A lysine sits between a leucine and a glycine in a loop just past one of the target's helices, offering a long, greasy stem and a positively charged tip. It belongs to a patch of helix and loop rich in both acidic and basic side chains. The target is an Lrp/AsnC family transcriptional regulator from a Candidatus Bathyarchaeota archaeon, possibly a single domain of it, and the binder is an antibody Fv.

Target sequence: MLEHFLSFLCSNQQISRSEGNCLEAYILLNAEPGRIWEVAEATLKIEGVKKAHAVAGQFDAVVYVEFPKMEDLGKIIEKIQHLKGVRGTQTLIAIPPTIRK

Starting heavy-chain and light-chain sequences: VH: DVQLQESGPSLVKPSQTLSLTCSVTGDSVSSNNWSWIRKFPGNRLEYMGYVYSSGSTYYNPSLKSRISITRDTSKNQYYLDLNSVTTEDTATYYCANYDLDYWGQGTLVTVSA VL: DIVLTQSPATLSVTPGNSVSLSCRASQSILRLLHWYQQKSHESPRLLIKAASQLASGIPSRFSGSGSGTDFTLSINSVETEDFGMYFCQQDYDKLDTFGGGTKLEIK

A model of the two together, with the target as the first chain:
């Protein structure tokens, strides 16, 4: 009971759904042309990153993240920005649905 | 098929600017990313910086006030300028691609009065 | 800066024997560690990319392993042409750094 109540599946942290929501964001990034998919692969090793794709368009990759608290998002962004070949990032924070519980 | 070759002076006096040229064959300077590395006496390697195909640069913070990396696409060359050198800048200088799988032969530069 | 510590500084080996060289990073660099060989009067040569990927033209007696902070270069059945300096290098963050090197010499 207590172990289950303290567990949740979000960025390798486990807390109850009622105490901490699993927040979501999309991190759009630009990278040097020769490092786009290498950067995307490196992001997948960062705790909280669930998907990463090279994309066509204004940005070079899209990274989907789940995290328990907003300060964790800041750490993920900082780690991505320090990767060799990353030119910059823009973050889109997902708005929770009204019935999401 | 990519080949890199350093050229420039082998002797530079303290307080002067060290200027080196990397000549590139088998690839276009404007379409790739390029680096400078140096090896000190005693086998310590130091990454100095790079220039992106976009023309943007990154410099080692320890050299940031003294280093400049530039390109000349018409000559298919890129350059290292290191200002205000001291005897501690004596090293073998290498040009290389960004991913460090193609290296020049290296050129020894001695800084001595 | 990410510090790479190589050990041992010198490794003496009889040809035909196998050796392992260590590189330890001051923080996790995932698998973004690369191994180079440098013989006297030559430029560095890439041996292993991304911890374990054998570079083109490199003999299969060379192999790499590890991730995070601890990395190993292994040479199975050392040949006389293998003597020289070995460096690890990381390109995880914007400033590439190199290890201090391991000299492989004949015993």
């Amino acid at each position: 009971m207590l172990e289950h109540f303290l567990s949740f599946l979000c960025s390798n942290q486990q807390i109850s759904r009622s105490e901490g929501n699993c927040l979501e964001a999309y991190i759009l990034l630009n990278a040097e042309p020769g490092r786009i998919w290498e950067v995307a692969e490196a992001t997948l090793k960062i705790e909280g990153v669930k998907k990463a794709h090279a994309v066509a368009g204004q940005f070079d990759a899209v990274v989907y993240v789940e995290f328990p608290k907003m300060e964790d998002l800041g750490k993920i962004i900082e780690k991505i920005q320090h990767l060799k070949g990353v030119r910059g990032t823009q973050t889109l924070i997902a708005i929770p649905p009204t019935i999401r519980k | 098929d990519v080949q890199l070759q350093e050229s420039g002076p082998s002797l530079v006096k303290p307080s002067q600017t060290l200027s080196l040229t990397c000549s590139v064959t088998g690839d276009s300077v404007s379409s790739n990313n390029w680096s400078w590395i140096r090896k000190f006496p005693g086998n310590r390697l130091e990454y100095m910086g790079y220039v992106y195909s976009s023309g943007s640069t990154y410099y080692n913070p320890s050299l940031k006030s003294r280093i400049s990396i530039t390109r000349d696409t018409s000559k298919n060359q890129y350059y290292l300028d290191l200002n205000s050198v001291t005897t501690e800048d004596t090293a073998t200088y290498y040009c290389a691609n960004y991913d460090l799988d193609y290296w020049g032969q290296g050129t020894l530069v001695t800084v001595s009065a | 800066d990410i510090v790479l510590t190589q050990s041992p500084a010198t490794l003496s080996v009889t040809p035909g024997n196998s050796v392992s060289l260590s590189c330890r990073a001051s923080q996790s660099i995932l698998r973004l560690l690369h191994w180079y060989q440098q013989k006297s009067h030559e430029s560095p040569r890439l041996l292993i990319k991304a911890a374990s990927q054998l570079a083109s033209g490199i003999p299969s007696r060379f192999s790499g392993s590890g991730s995070g902070t601890d990395f190993t270069l292994s040479i199975n059945s050392v040949e006389t042409e293998d003597f020289g300096m070995y460096f690890c290098q990381q390109d995880y963050d914007k400033l590439d750094t190199f290890g201090g090197g391991t000299k492989l010499e004949i015993k």

All structures and binding effects here are computed, not measured, and may be mistaken. Numbering runs sequentially along each chain and follows no antibody scheme. Each step is made on the best design so far and compared with it. At first that is the starting design, which cannot be placed on the target with confidence.

## Step 1: heavy-chain 50 and light-chain 31

The pair heavy-chain p.Tyr50Ala / light-chain p.Arg31Gln removes an aromatic ring from CDR-H2 and a positive charge from CDR-L1. Neither original residue has a contact that can be trusted.

The pair weakens predicted binding and is dropped. The variant has no reliable placement either, so contacts cannot explain the loss, and neither substitution can be singled out.

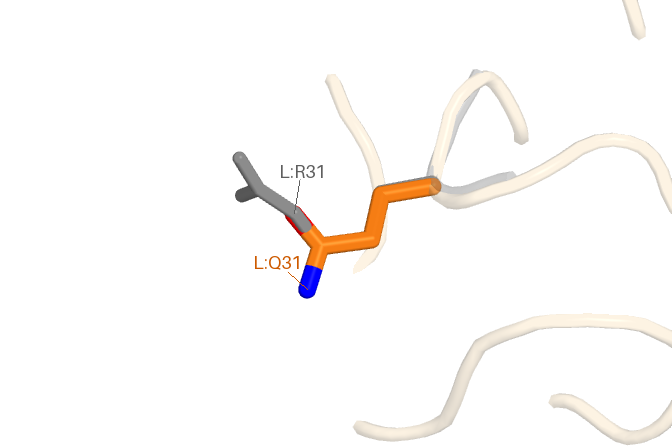
Light-chain p.Arg31Gln, with the old binder laid onto the new pose and no target residue near enough to draw; close-ups show old side chains in gray, new ones in orange and target residues in blue. The close-ups each come from a single predicted structure, whose polar contacts are dashed; a bond that most other predictions lack is treated as absent in the text.

## Step 2: heavy-chain 33

Heavy-chain p.Asn33His replaces a small amide in CDR-H1, whose partners are still unknown, with an imidazole ring.

With this substitution, the computed affinity falls, and asparagine stays. The binding mode remains unresolved. The ring may take up too much room, but no dependable contacts show it.

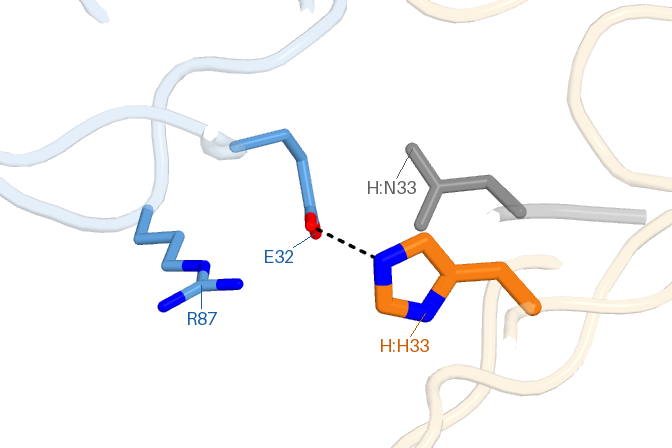
Heavy-chain p.Asn33His, shown with target Glu32 and Arg87.

## Step 3: light-chain 94 and 96

Light-chain p.Lys94Trp/p.Asp96Trp exchanges two charged CDR-L3 residues, neither with an established contact, for large aromatics.

The variant is predicted to associate with the target less readily than the best design so far, and is set aside. It too lacks a credible pose. Added bulk and lost charges are both plausible causes, at either position.

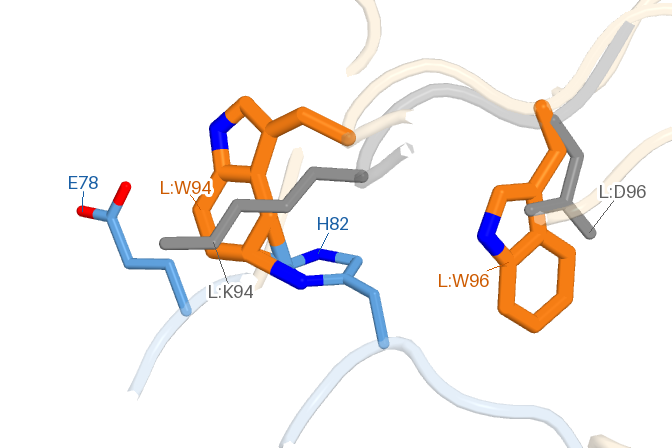
Light-chain p.Lys94Trp/p.Asp96Trp, with the old binder laid onto the new pose, near target Glu78 and His82.

## Step 4: heavy-chain 98 and light-chain 32

Heavy-chain p.Tyr98Phe / light-chain p.Leu32Ile takes a hydroxyl off a CDR-H3 ring and moves the branch point of a CDR-L1 side chain. What the old residues touch is uncertain.

It would seem from the prediction that the pair leaves affinity higher, and both substitutions are carried forward. A defined interface now appears. Heavy-chain Phe98 lies against target Glu32, Arg35 and Lys84, while light-chain Ile32 just grazes target Glu38.

Long charged side chains have hydrocarbon stems that can cradle a ring while their tips stay solvated, which may suit phenylalanine. It has the richer contacts, but neither substitution is tested alone, so the gain belongs to the pair.

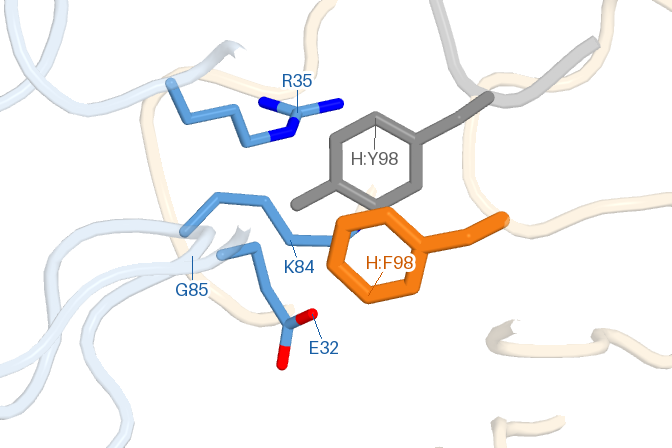
Heavy-chain p.Tyr98Phe among target Glu32, Arg35, Lys84 and Gly85.

## Step 5: heavy-chain 98

Heavy-chain p.Phe98Arg puts a flexible, positive side chain in place of the ring that rests on target Glu32, Arg35 and Lys84.

The takeaway is that predicted binding deteriorates sharply, so Phe98 stays. The variant can no longer be positioned reliably. Arginine could in principle pair with target Glu32, but it would also bring its charge close to target Arg35 and Lys84. That repulsion and the loss of a flat nonpolar surface probably both count against it.

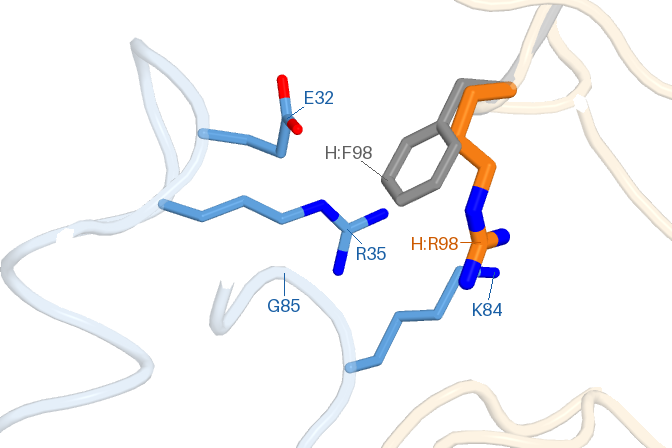
Heavy-chain p.Phe98Arg, laid onto the earlier design's pose, with target Glu32, Arg35, Lys84 and Gly85.

## Step 6: heavy-chain 33

Heavy-chain p.Asn33Ala removes an amide that, in the best design so far, hydrogen-bonds to target Glu32.

Should the binder carry it, affinity is expected to hold about steady, and the substitution is not adopted. Ala33 sits against target Glu32. Meanwhile heavy-chain Ser53 gains hydrogen bonds to that glutamate through both backbone and side chain, and also bonds to target Arg87. The asparagine's bond appears replaceable, perhaps because the serine compensates.

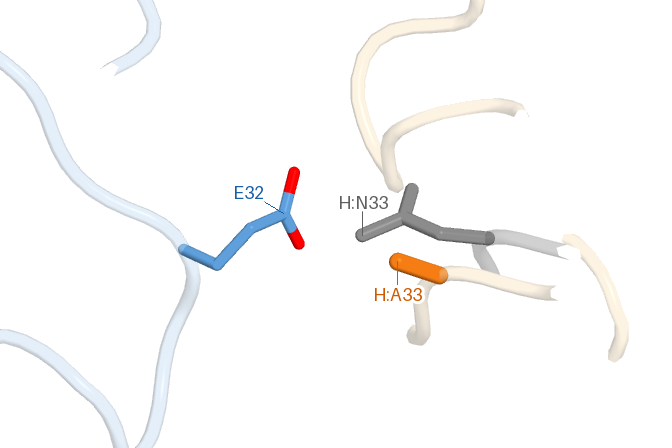
Heavy-chain p.Asn33Ala beside target Glu32.

## Step 7: heavy-chain 54

Heavy-chain p.Ser54Glu adds a negative charge in CDR-H2, where the serine only brushes target Arg87.

The substitution has essentially no effect on predicted binding, and serine is retained. Glu54 does form a salt bridge with target Arg87. An ion pair at the rim of an interface often earns little, because both partners give up water and freedom of movement to make it, and that may be the case here.

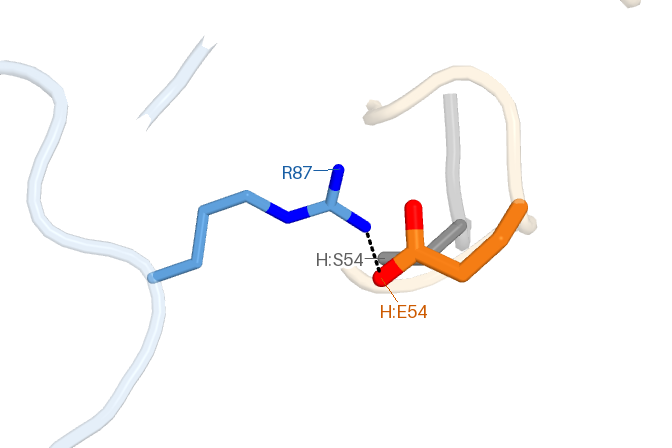
Heavy-chain p.Ser54Glu beside target Arg87.

## Step 8: heavy-chain 33

Heavy-chain p.Asn33Lys replaces the amide bonded to target Glu32 with a long side chain of opposite charge to that glutamate.

With lysine here, modelled affinity falls steeply, and Asn33 is kept. No trustworthy pose remains to inspect. Alanine is tolerated at this position, whereas histidine (in the starting design) and lysine both fare worse. This suggests a tight space where size matters more than a complementary charge.

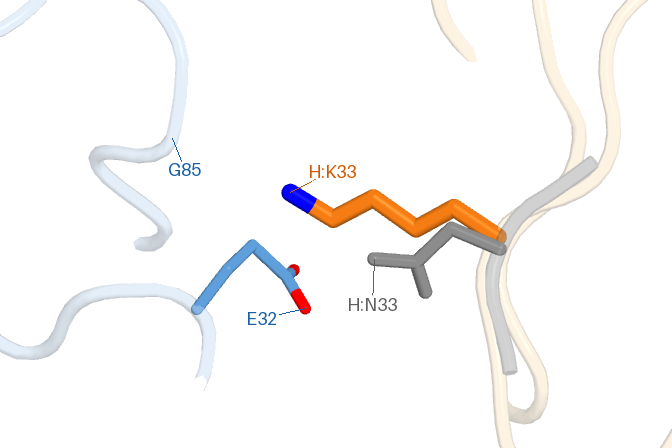
Heavy-chain p.Asn33Lys, laid onto the earlier design's pose, with target Glu32 and Gly85.

## Step 9: light-chain 93

Light-chain p.Asp93Leu swaps a CDR-L3 carboxylate for a hydrocarbon of similar shape. The aspartate makes only glancing contact with target His82 and Lys84.

This variant is computed to associate far more readily and becomes the best design so far. Leu93 nestles against target Leu83, a nonpolar foothold in a largely charged site. The likely benefit is that two leucines shield each other from water, whereas the aspartate brought a charge to the interface without forming a salt bridge.

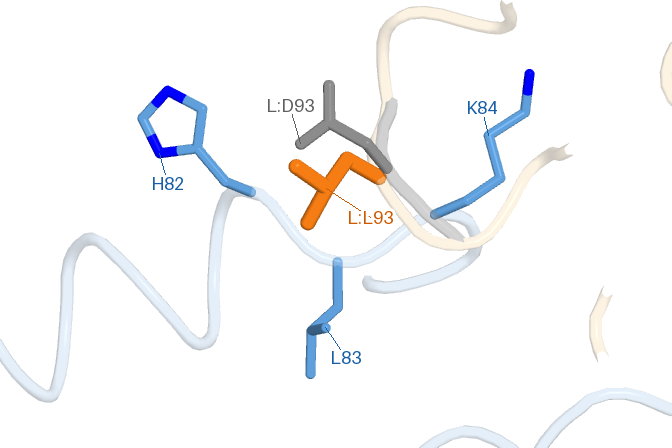
Light-chain p.Asp93Leu with target His82, Leu83 and Lys84.

## Step 10: light-chain 93

Light-chain p.Leu93His puts a polar ring where the leucine meets target Leu83.

The prediction would seem to leave affinity much lower, so Leu93 stays. His93 leans on target His82 instead of Leu83. Light-chain Leu30 also loses contact with target Glu41, and light-chain Tyr92 with target Ala42. Since aspartate and histidine both trail leucine by a wide margin, nonpolar contact with target Leu83 is probably what this position needs.

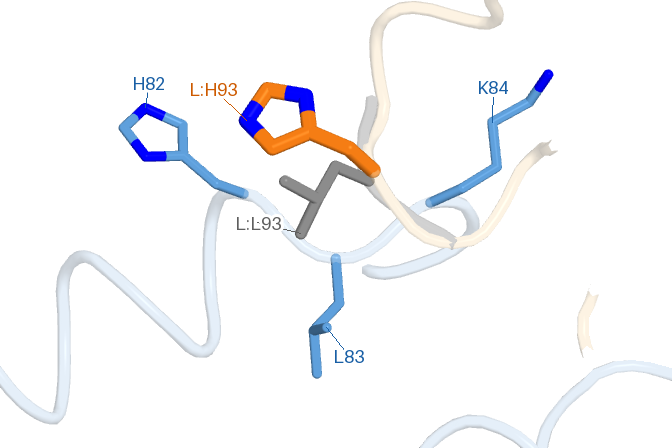
Light-chain p.Leu93His with target His82, Leu83 and Lys84.

## Step 11: heavy-chain 50

Heavy-chain p.Tyr50Trp enlarges a CDR-H2 ring that lies against target Lys84.

Here the predicted result is that binding deteriorates badly, and the tyrosine is kept. The complex loses its well-defined arrangement, so the cause is a matter of inference. The broader indole may not fit beside the lysine. Alanine here was part of the unfavorable pair in step 1, which is compatible with a preference for tyrosine but does not establish one.

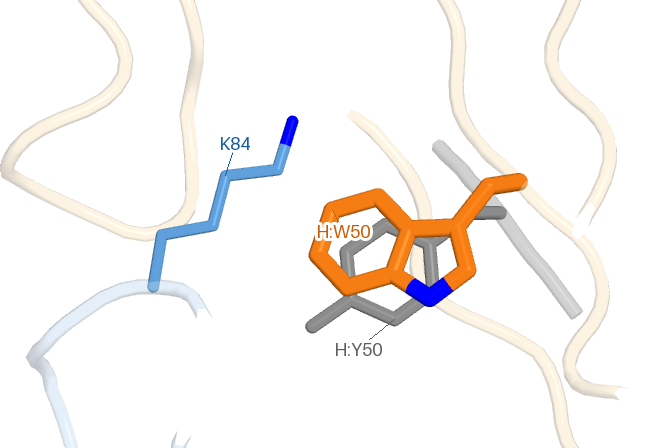
Heavy-chain p.Tyr50Trp beside target Lys84.

## Step 12: heavy-chain 52

Heavy-chain p.Tyr52Asn shrinks a CDR-H2 ring that rests against target Glu32 to a small amide.

Should the binder carry asparagine, its affinity is predicted to rise, and this variant becomes the best design so far. Asn52 keeps the contact with target Glu32 and adds a hydrogen bond to it. Heavy-chain Ser53 gains a bond to target Arg87, while light-chain Leu93 and Lys94 pick up contacts with target His82 and Lys84, respectively. A compact donor probably suits the carboxylate and lets the Fv settle differently.

The light-chain contacts from Leu30 to target Glu41 and from Tyr92 to target Ala42 disappear, just as in step 10. Their loss alone therefore says little about the outcome.

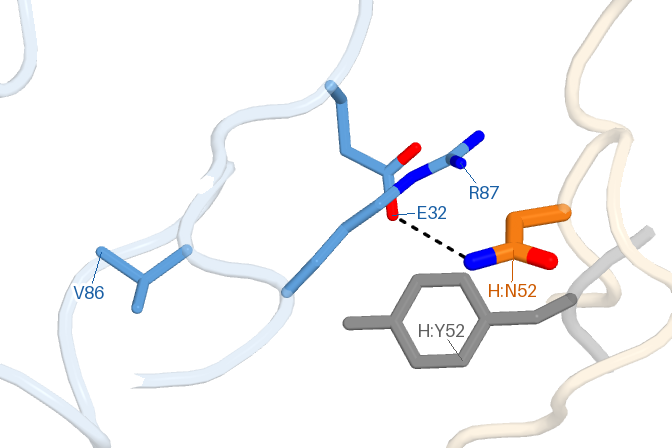
Heavy-chain p.Tyr52Asn with target Glu32, Val86 and Arg87.

## Step 13: heavy-chain 54

Heavy-chain p.Ser54Glu is now made in the design carrying heavy-chain Asn52 and light-chain Leu93. The serine still makes only slight contact with target Arg87.

The substitution leaves predicted binding about unchanged and is not carried forward. Glu54 both lies along target Arg87 and forms a salt bridge with it. The same result in two backgrounds supports the inference that this ion pair costs about as much as it returns.

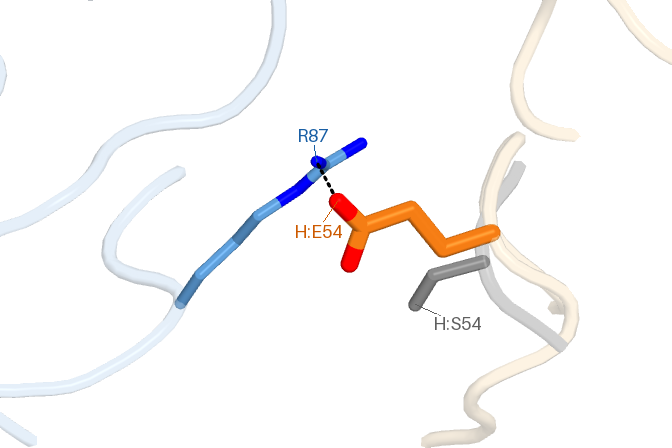
Heavy-chain p.Ser54Glu in the Asn52 background, beside target Arg87.

## Step 14: heavy-chain 53

Heavy-chain p.Ser53Gly deletes the CDR-H2 side chain that hydrogen-bonds to target Arg87.

With glycine, the computed affinity falls, so serine stays. Gly53 scarcely reaches the arginine, and light-chain Lys94 loses its side-on contact with target Lys84. The missing hydroxyl is the simplest explanation, though glycine may also loosen the loop. Target Arg87 thus seems worth engaging from heavy-chain position 53, even though an acid at position 54 adds nothing evident.

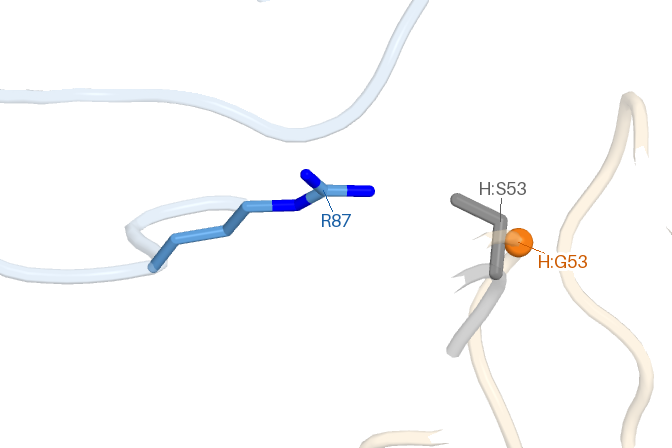
Heavy-chain p.Ser53Gly beside target Arg87.

## Step 15: light-chain 29

Light-chain p.Ile29Val trims one carbon from a CDR-L1 residue that has no persistent contact with the target.

The variant is predicted to associate about as readily as the best design so far, and isoleucine is retained. Val29 makes no lasting contact either. This position probably supports the loop from within, a job either branched side chain can do.

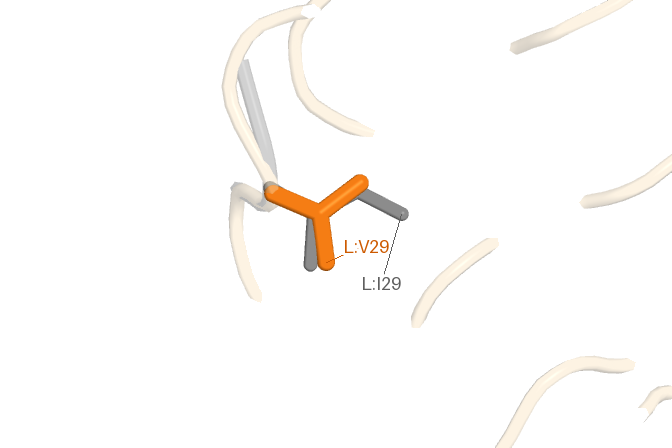
Light-chain p.Ile29Val, with no target residue near enough to draw.

## The resulting design and its site

The best design overall comes from step 12 and carries heavy-chain p.Tyr52Asn/p.Tyr98Phe and light-chain p.Leu32Ile/p.Asp93Leu. It is predicted to bind far better than the starting design, with a confidently modelled interface.

Final sequences: VH: DVQLQESGPSLVKPSQTLSLTCSVTGDSVSSNNWSWIRKFPGNRLEYMGYVNSSGSTYYNPSLKSRISITRDTSKNQYYLDLNSVTTEDTATYYCANFDLDYWGQGTLVTVSA VL: DIVLTQSPATLSVTPGNSVSLSCRASQSILRILHWYQQKSHESPRLLIKAASQLASGIPSRFSGSGSGTDFTLSINSVETEDFGMYFCQQDYLKLDTFGGGTKLEIK

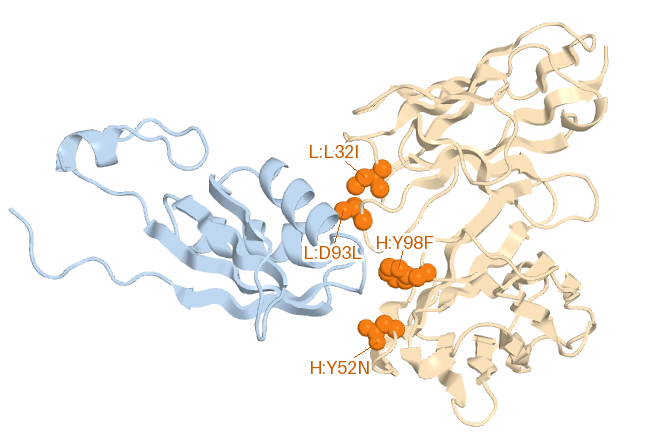
The whole final complex, with the target in pale blue, the binder in pale orange and the side chains that differ from the start as orange spheres.

The predictions favor a binder that surrounds target Lys84 and covers the neighboring Leu83. Heavy-chain Tyr50 and Phe98 supply rings against the lysine, with Phe98 also reaching target Glu32 and Arg35. Light-chain Asp96 pairs with the lysine's charge, and light-chain Tyr92 makes a backbone-to-backbone hydrogen bond with it. Light-chain Tyr92 and Leu93 cover target Leu83, and a nonpolar side chain at position 93 gives the largest gain from a single substitution. Light-chain Lys94 hydrogen-bonds to the backbone of target Gln81, His82 and Val86.

Around target Glu32 and Arg87, the predictions favor small, neutral side chains: asparagine or alanine at heavy-chain 33, asparagine at 52 and serine at 53. Further contacts are modelled but not tested in isolation. Heavy-chain Asp99 and light-chain Asp91 form salt bridges with target Arg35, and light-chain Arg31 with target Glu41. Light-chain Leu30 and Ile32 rest on the helix bearing target Glu38, Ala42 and Lys45.

The predictions argue against histidine or lysine at heavy-chain 33, tryptophan at 50, glycine at 53 and arginine at 98. In the light chain, they disfavor aspartate or histidine at 93 and paired tryptophans at 94 and 96. Although the site is highly charged, no step that adds a charge improves predicted binding, and close fit and well-placed hydrogen bonds appear to count for more.